This site asks a binder to pair with an exposed strand rich in lysine and arginine while also covering the nonpolar side chains beside it. The target is a Sphingobacterium protein containing the C-terminal domain of the mechanosensitive ion channel MscS.

Target sequence: MGGHQKKLTKYLPLGAKKRLCIRLEVKYGVDLERVTQLLKKIMDEDEQILSSGGTAVQFAQVTSQAVVVELYFWVRISKDGGSVKSGLLTKIYNAFADEGIDMALPIQQVMLNQTNSETKVKPNH

Starting minibinder, 63 residues: GLYIEDDDSKQGLFKAYVKMKKENIYDIIVEHKGTEYVLEIKESQLKDAEEIIKSFIEVIKNQ

Folding the sequences together gives this model.
């Protein structure tokens, strides 16, 4: 009947893991090996990212404007995936700024200058 | 090997299967909404894999 097997359910959240993915874009001309090494270092140093299961940095796509980089990593199932991703993105953003690596952000053409700015640039010129 | 689908009316489809990871060690893998969840089990637990899968899916549902 396995009545004692149900006690393992109490520990499943602690022993189970889930794989998360973050997608980034970097400009052409960036040293991709340097990007890989920096990203792996950041993931390896993050306390919420499990060493078991490993980490991966993959160059998934080359677009007209950027190289798409995907990060794969594992966290305990009990962790909030959004919070982990947000914290990791903050670390990546700061590290890239410190290293002079340009992240390619989506260029939005809707407001030539800023979406939430009250810029009065007239397009008739 | 073992493959189970659980189509929950509120949370959608769960796909679960068991895969050998290394000698005497297996992974229960559950895929749901693009996320992969893994629980390692020993070969001695394979007889209980279906019950363990059901418990694992319930944990994921309560995320």
């Amino acid at each position: 009947m396995g009545g004692h097997q149900k006690k393992l359910t109490k520990y499943l959240p602690l022993g189970a893991k889930k794989r998360l993915c973050i997608r980034l874009e970097v400009k052409y001309g960036v040293d991709l090996e340097r990007v890989t090494q920096l990203l792996k270092k950041i993931m390896d140093e993050d306390e919420q990212i499990l060493s078991s299961g490993g980490t991966a940095v993959q160059f998934a796509q080359v677009t007209s404007q950027a190289v798409v980089v995907e990060l794969y990593f594992w966290v305990r199932i009990s962790k909030d995936g959004g919070s982990v991703k947000s914290g990791l993105l903050t670390k990546i953003y700061n590290a890239f700024a410190d290293e002079g690596i340009d992240m390619a952000l989506p260029i939005q053409q809707v407001m030539l200058n800023q979406t939430n700015s009250e810029t009065k640039v007239k397009p008739n010129h | 090997g073992l493959y189970i689908e659980d189509d929950d009316s509120k949370q959608g489809l769960f796909k679960a299967y068991v895969k050998m990871k290394k000698e005497n060690i297996y992974d229960i893998i559950v895929e749901h909404k693009g996320t992969e969840y893994v629980l390692e089990i020993k070969e001695s637990q394979l007889k209980d894999a279906e019950e363990i899968i059901k418990s694992f899916i319930e944990v994921i549902k309560n995320q």

All structures and binding changes here are computed, with nothing measured in the lab. Initially, the binder's fourth strand makes backbone hydrogen bonds from E36 to target R19 and from V38 to target K17, while its helix lies against target L12, P13 and A16. Each mutant is built on and compared with the incumbent, the best design so far.

## Mutant 1

For Y37F+L39F+D48V+Q63S, predicted affinity is about flat. F37 keeps the tyrosine's packing against target K18 and I77, and F39 adds target G15 to the leucine's contacts. Position 48 stays off the interface. S63 gives up the glutamine's hydrogen bonds to target K18 and I77, so these seem dispensable in this combination. The starting design remains the incumbent.

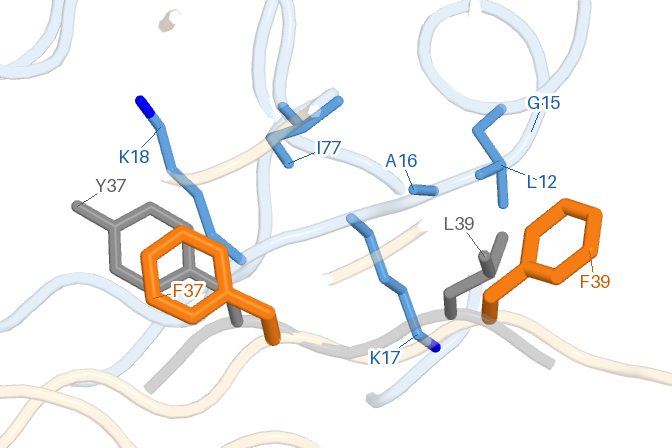
L39F+Y37F beside target L12, G15, A16, K18 and I77, with old side chains gray, new ones orange and target residues blue. These views use one predicted model apiece and draw its polar contacts as dashes; only those that persist from model to model count as bonds in the text.

## Mutant 2

In the T35E+E36R mutant, the predicted interaction is greatly weakened. T35 only grazes the target, but E36 forms a salt bridge with target R19. The mutant cannot be placed reliably, plausibly because arginine now faces arginine.

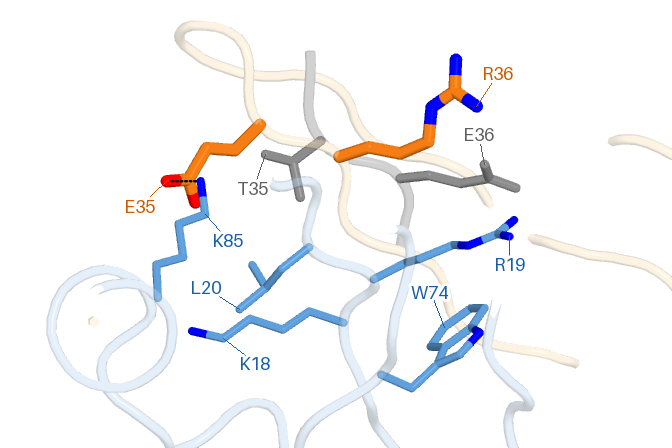
E36R+T35E near target K18, R19 and W74.

## Mutant 3

Given Y37W+L39I+D48T+S55E, the binder is expected to bind far worse. Y37 normally rests against target K18 and I77, and L39 against target L12 and A16. A larger ring or a side chain branched near the backbone may fit poorly, but no dependable complex emerges to confirm this.

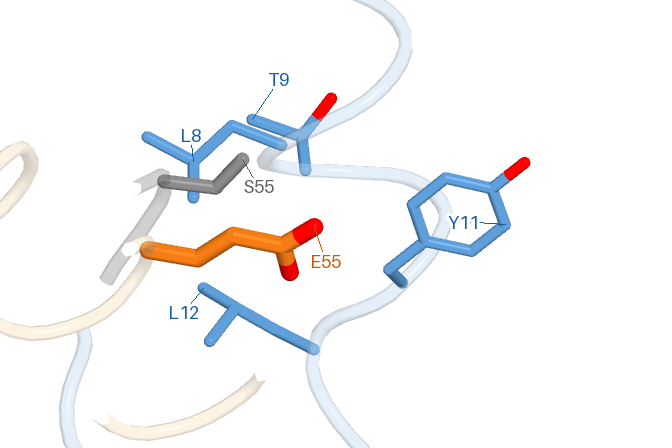
S55E near target L8, T9 and L12.

## Mutant 4

Predicted affinity for S55E+V59A is roughly level. Where serine hardly reaches the target, E55 meets target L8 and hydrogen bonds to target T9. A59 loses the valine's packing on target L12 and P13, and binder Q63 loses its bond to the target I77 backbone. Gains and losses may cancel, and neither substitution is kept.

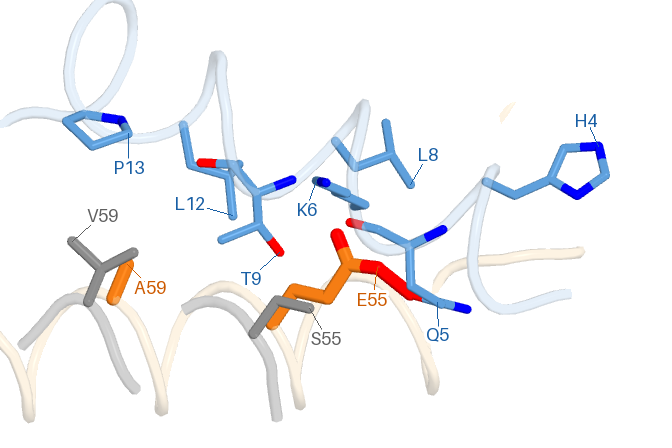
S55E+V59A with target L8, T9, L12 and P13.

## Mutant 5

In the E36M+K47P+S55E+E58K mutant, the modelled interaction is strengthened. M36 trades the salt bridge to target R19 for packing against it, retaining the backbone bond and the contact with target W74. E55 now leans on target L8, while positions 47 and 58 make no lasting contact. No substitution can be credited alone, and all four enter the new incumbent.

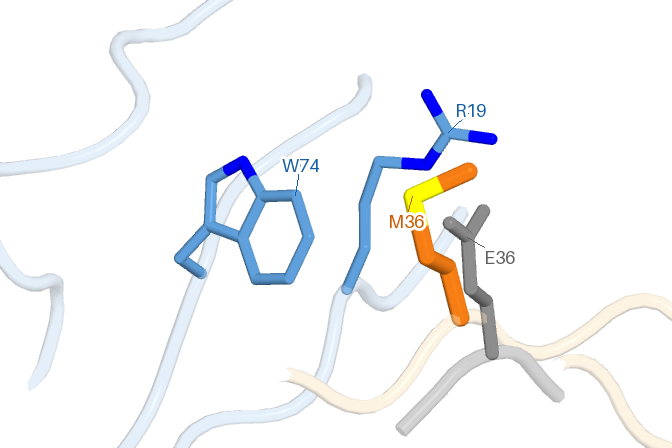
E36M beside target R19 and W74.

## Mutant 6

If the binder takes E51Q+I52N+E55K+F56D, it is predicted to bind much worse. In the incumbent, I52 and E55 cover target L8, E51 brushes it, and F56 covers target L12 and A16. The mutant has no trustworthy placement, probably because asparagine and aspartate suit this nonpolar surface poorly.

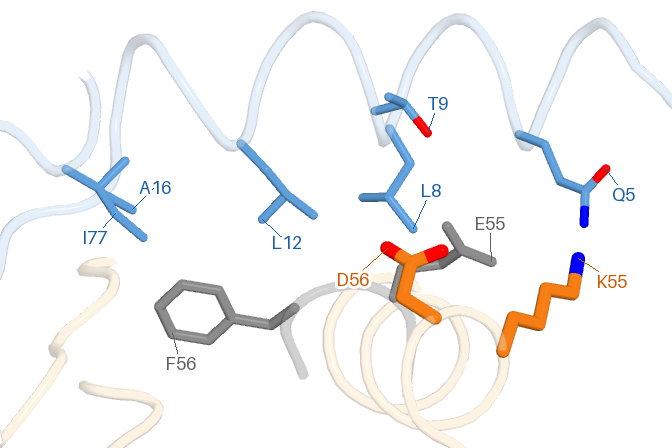
F56D+E55K, overlaid on the incumbent's pose, near target L8, L12 and A16.

## Mutant 7

For M36F+V38K+L39I+F56V, computed affinity is sharply down, with no clear binding geometry. Lysine replaces a valine lying against target K17 and W74, which may bring repulsion. The other substitutions reshape side chains that meet target R19, L12 and A16, so the cause could be shared.

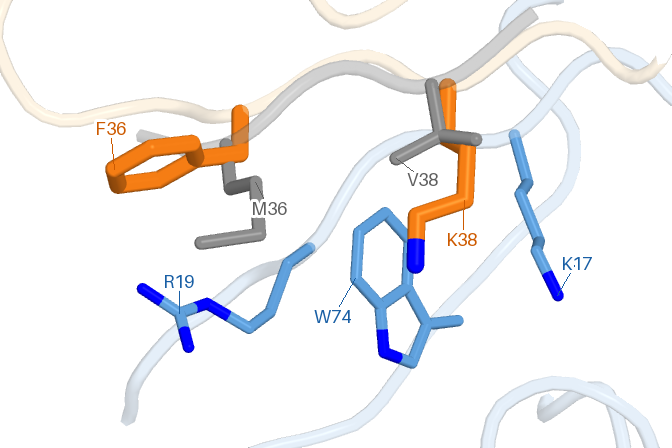
V38K+M36F with target K17, R19 and W74.

## Mutant 8

In the L39R+I60V mutant, the predicted interaction is much weaker. L39 covers target L12, G15 and A16, whereas R39 merely skims the alanine. Position 60 remains marginal. Binder I52 and F56 also lose target L8 and L12 respectively, suggesting that a long, charged residue at this nonpolar patch unsettles the neighbouring helix.

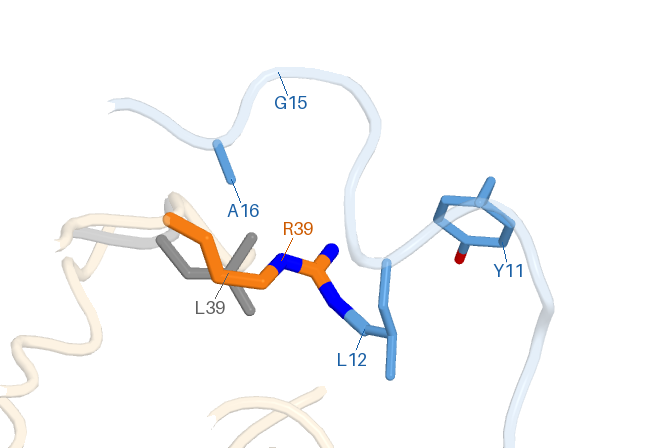
L39R beside target L12, G15 and A16.

## Mutant 9

With V38F+Q63R, the binder is expected to bind far less well, and its position becomes uncertain. Phenylalanine may crowd the space valine occupies against target K17 and W74. Arginine also puts a positive charge where glutamine hydrogen bonds to target K18.

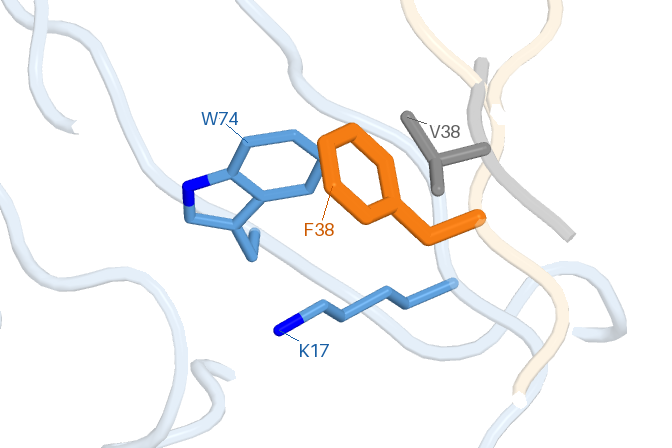
V38F beside target K17 and W74.

## Mutant 10

M36L+Q63F sends predicted affinity steeply down. L36 keeps the methionine's contacts. F63 still touches target I77 but loses the glutamine's hydrogen bonds, and binder L39 slips off target G15. Since mutant 1 sheds the same bonds without evident cost, the contacts do not fully explain the drop.

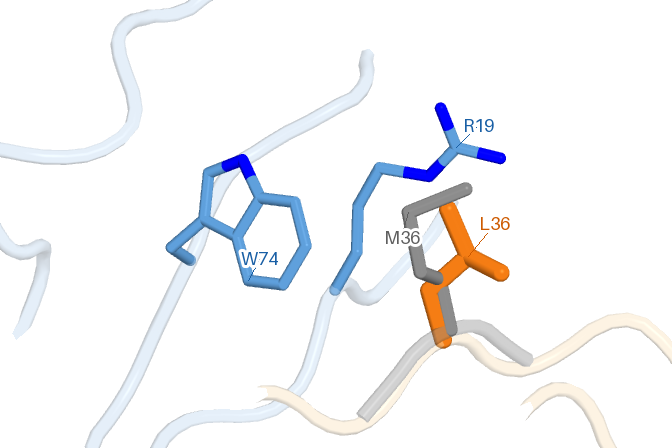
M36L beside target R19 and W74.

## Mutant 11

In the T35Y+V38D+L39D+F56V mutant, the modelled interaction is severely weakened, leaving no credible arrangement. T35 is peripheral, but V38, L39 and F56 supply packing against target W74, L12 and A16. Aspartates are costly to bury, which may outweigh any attraction to the basic target strand.

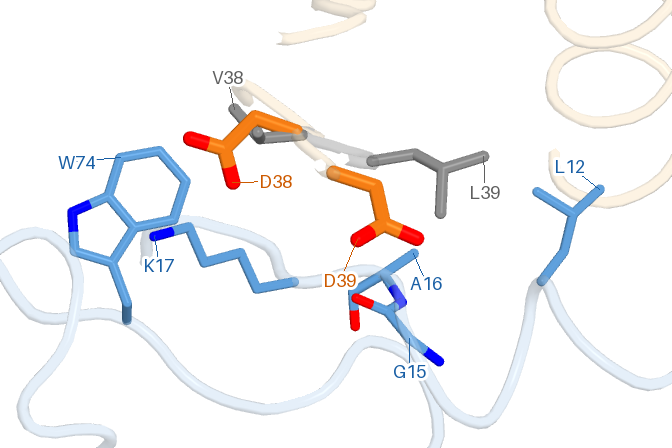
L39D+V38D, overlaid on the incumbent's pose, near target L12, A16, K17 and W74.

## Mutant 12

Given Y37E+Q63Y, the binder is predicted to bind far worse. Both original residues engage target K18 and I77, and the mutant finds no reliable fit. Glutamate probably cannot replace the ring's packing, and tyrosine may be too bulky at the chain's end.

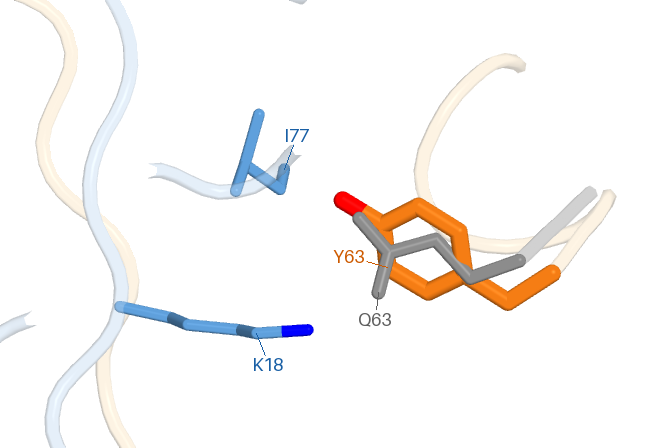
Q63Y, overlaid on the incumbent's pose, beside target K18 and I77.

## Mutant 13

For D8Y+M36E+L39A+D48Y, computed affinity is essentially unchanged. E36 regains the salt bridge to target R19. A39 retains only target L12, which binder I52 picks up as V59 releases it, perhaps compensating for the smaller side chain. Neither new tyrosine makes steady contact, and the incumbent stands.

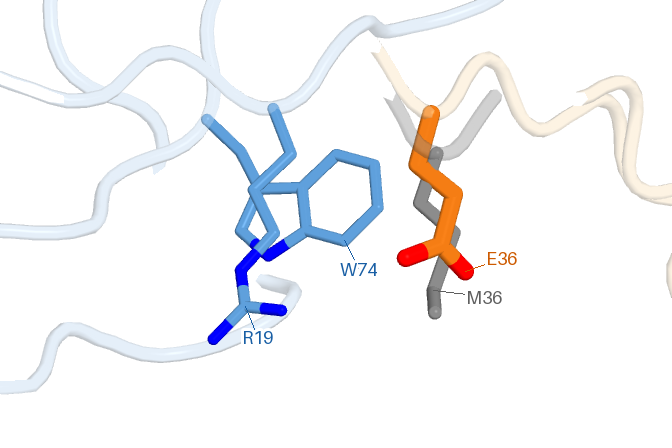
M36E beside target R19 and W74.

## Mutant 14

In the M36K+V38Y+I60Q+Q63Y mutant, the predicted interaction is greatly weakened, and no convincing complex forms. I60 scarcely meets the target, so likelier causes are lysine facing target R19 and bulky rings replacing V38 and Q63 beside target K17 and K18.

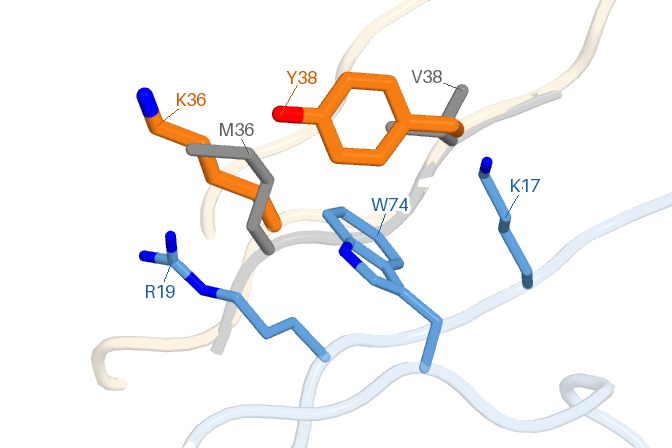
V38Y+M36K, overlaid on the incumbent's pose, near target K17, R19 and W74.

## Mutant 15

If the binder takes M36E+F56L, it is expected to bind far better. E36 restores the salt bridge to target R19, and L56 sits on target P13, where phenylalanine covers target L12 and A16. The binder shifts: E51 reaches target T9, I52 moves from target L8 to L12, and V59 from target L12 to P13. M36E brings no net gain in mutant 13, so leucine may be letting the helix seat better, though neither substitution is tested alone. This becomes the incumbent.

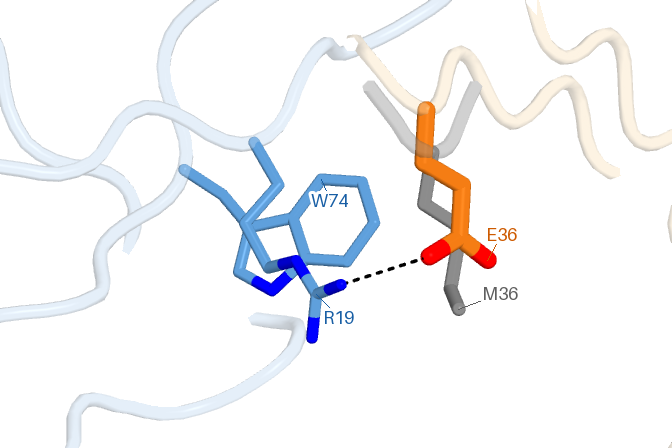
M36E with target R19 and W74.

## Mutant 16

Predicted affinity for L39V+E51R+L56K+Q63R is far lower, with no settled placement. Positive charges replace binder residues that meet target T9, P13 and K18, an unpromising match for a basic site. Valine may also fail to reproduce the leucine's packing on target L12, G15 and A16.

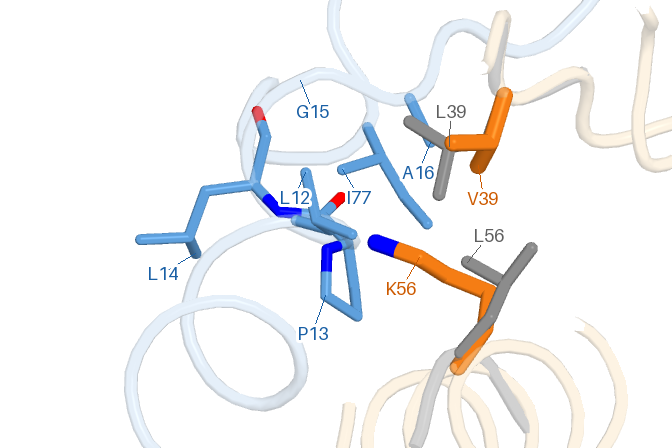
L39V+L56K, overlaid on the incumbent's pose, near target L12, P13, G15 and A16.

## Mutant 17

In the E36F+L39I+E55G+Q63N mutant, the computed interaction is much weaker and the geometry unresolved. Phenylalanine cannot form the salt bridge to target R19, and glycine removes the side chain lying on target T9 and P13. Reshaping L39 and shortening Q63 may add to the loss.

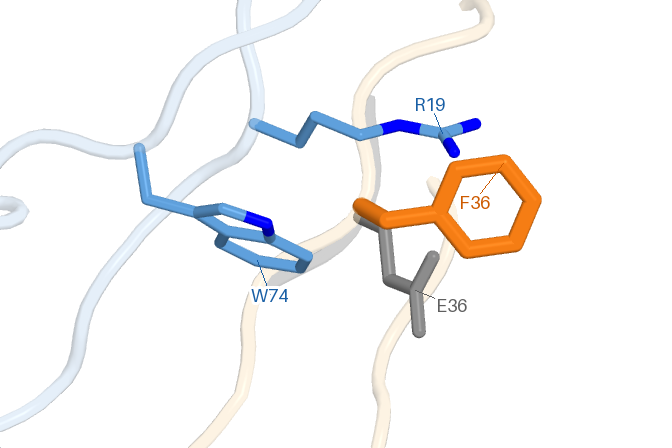
E36F beside target R19 and W74.

## What the target wants

The best design is mutant 15, which differs from the start by K47P+S55E+F56L+E58K. It is predicted to bind far better than the start, with a confidently modelled interface.

Final sequence: GLYIEDDDSKQGLFKAYVKMKKENIYDIIVEHKGTEYVLEIKESQLPDAEEIIKELIKVIKNQ

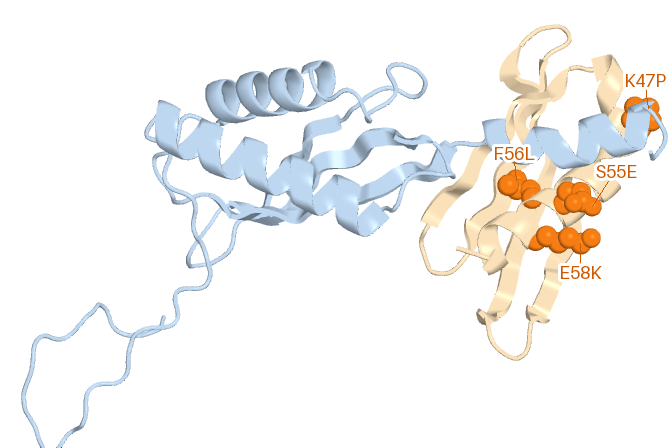
The final complex, with the target pale blue, the binder pale orange and side chains that differ from the start as orange spheres.

The predictions favor a binder strand paired with target K17 and R19. On it, they prefer glutamate at 36 facing target R19 (methionine also serves), tyrosine or phenylalanine at 37 against target K18 and I77, and valine at 38 against target W74. Leucine suits 39, with phenylalanine and alanine tolerated.

On the binder helix, they favor aliphatic I52, L56 and V59 over target L12 and P13, flanked by E51 and E55 at target T9 and by D48 hydrogen bonding to target Q5. Binder Q63 bonds to target K18 and the I77 backbone, although serine is tolerated.

They disfavor positive charge at binder 36, charge or rings at 38, charge or beta branching at 39, charge at 56, and bulky residues at 63. Every mutant combines substitutions, so each of these preferences remains an inference.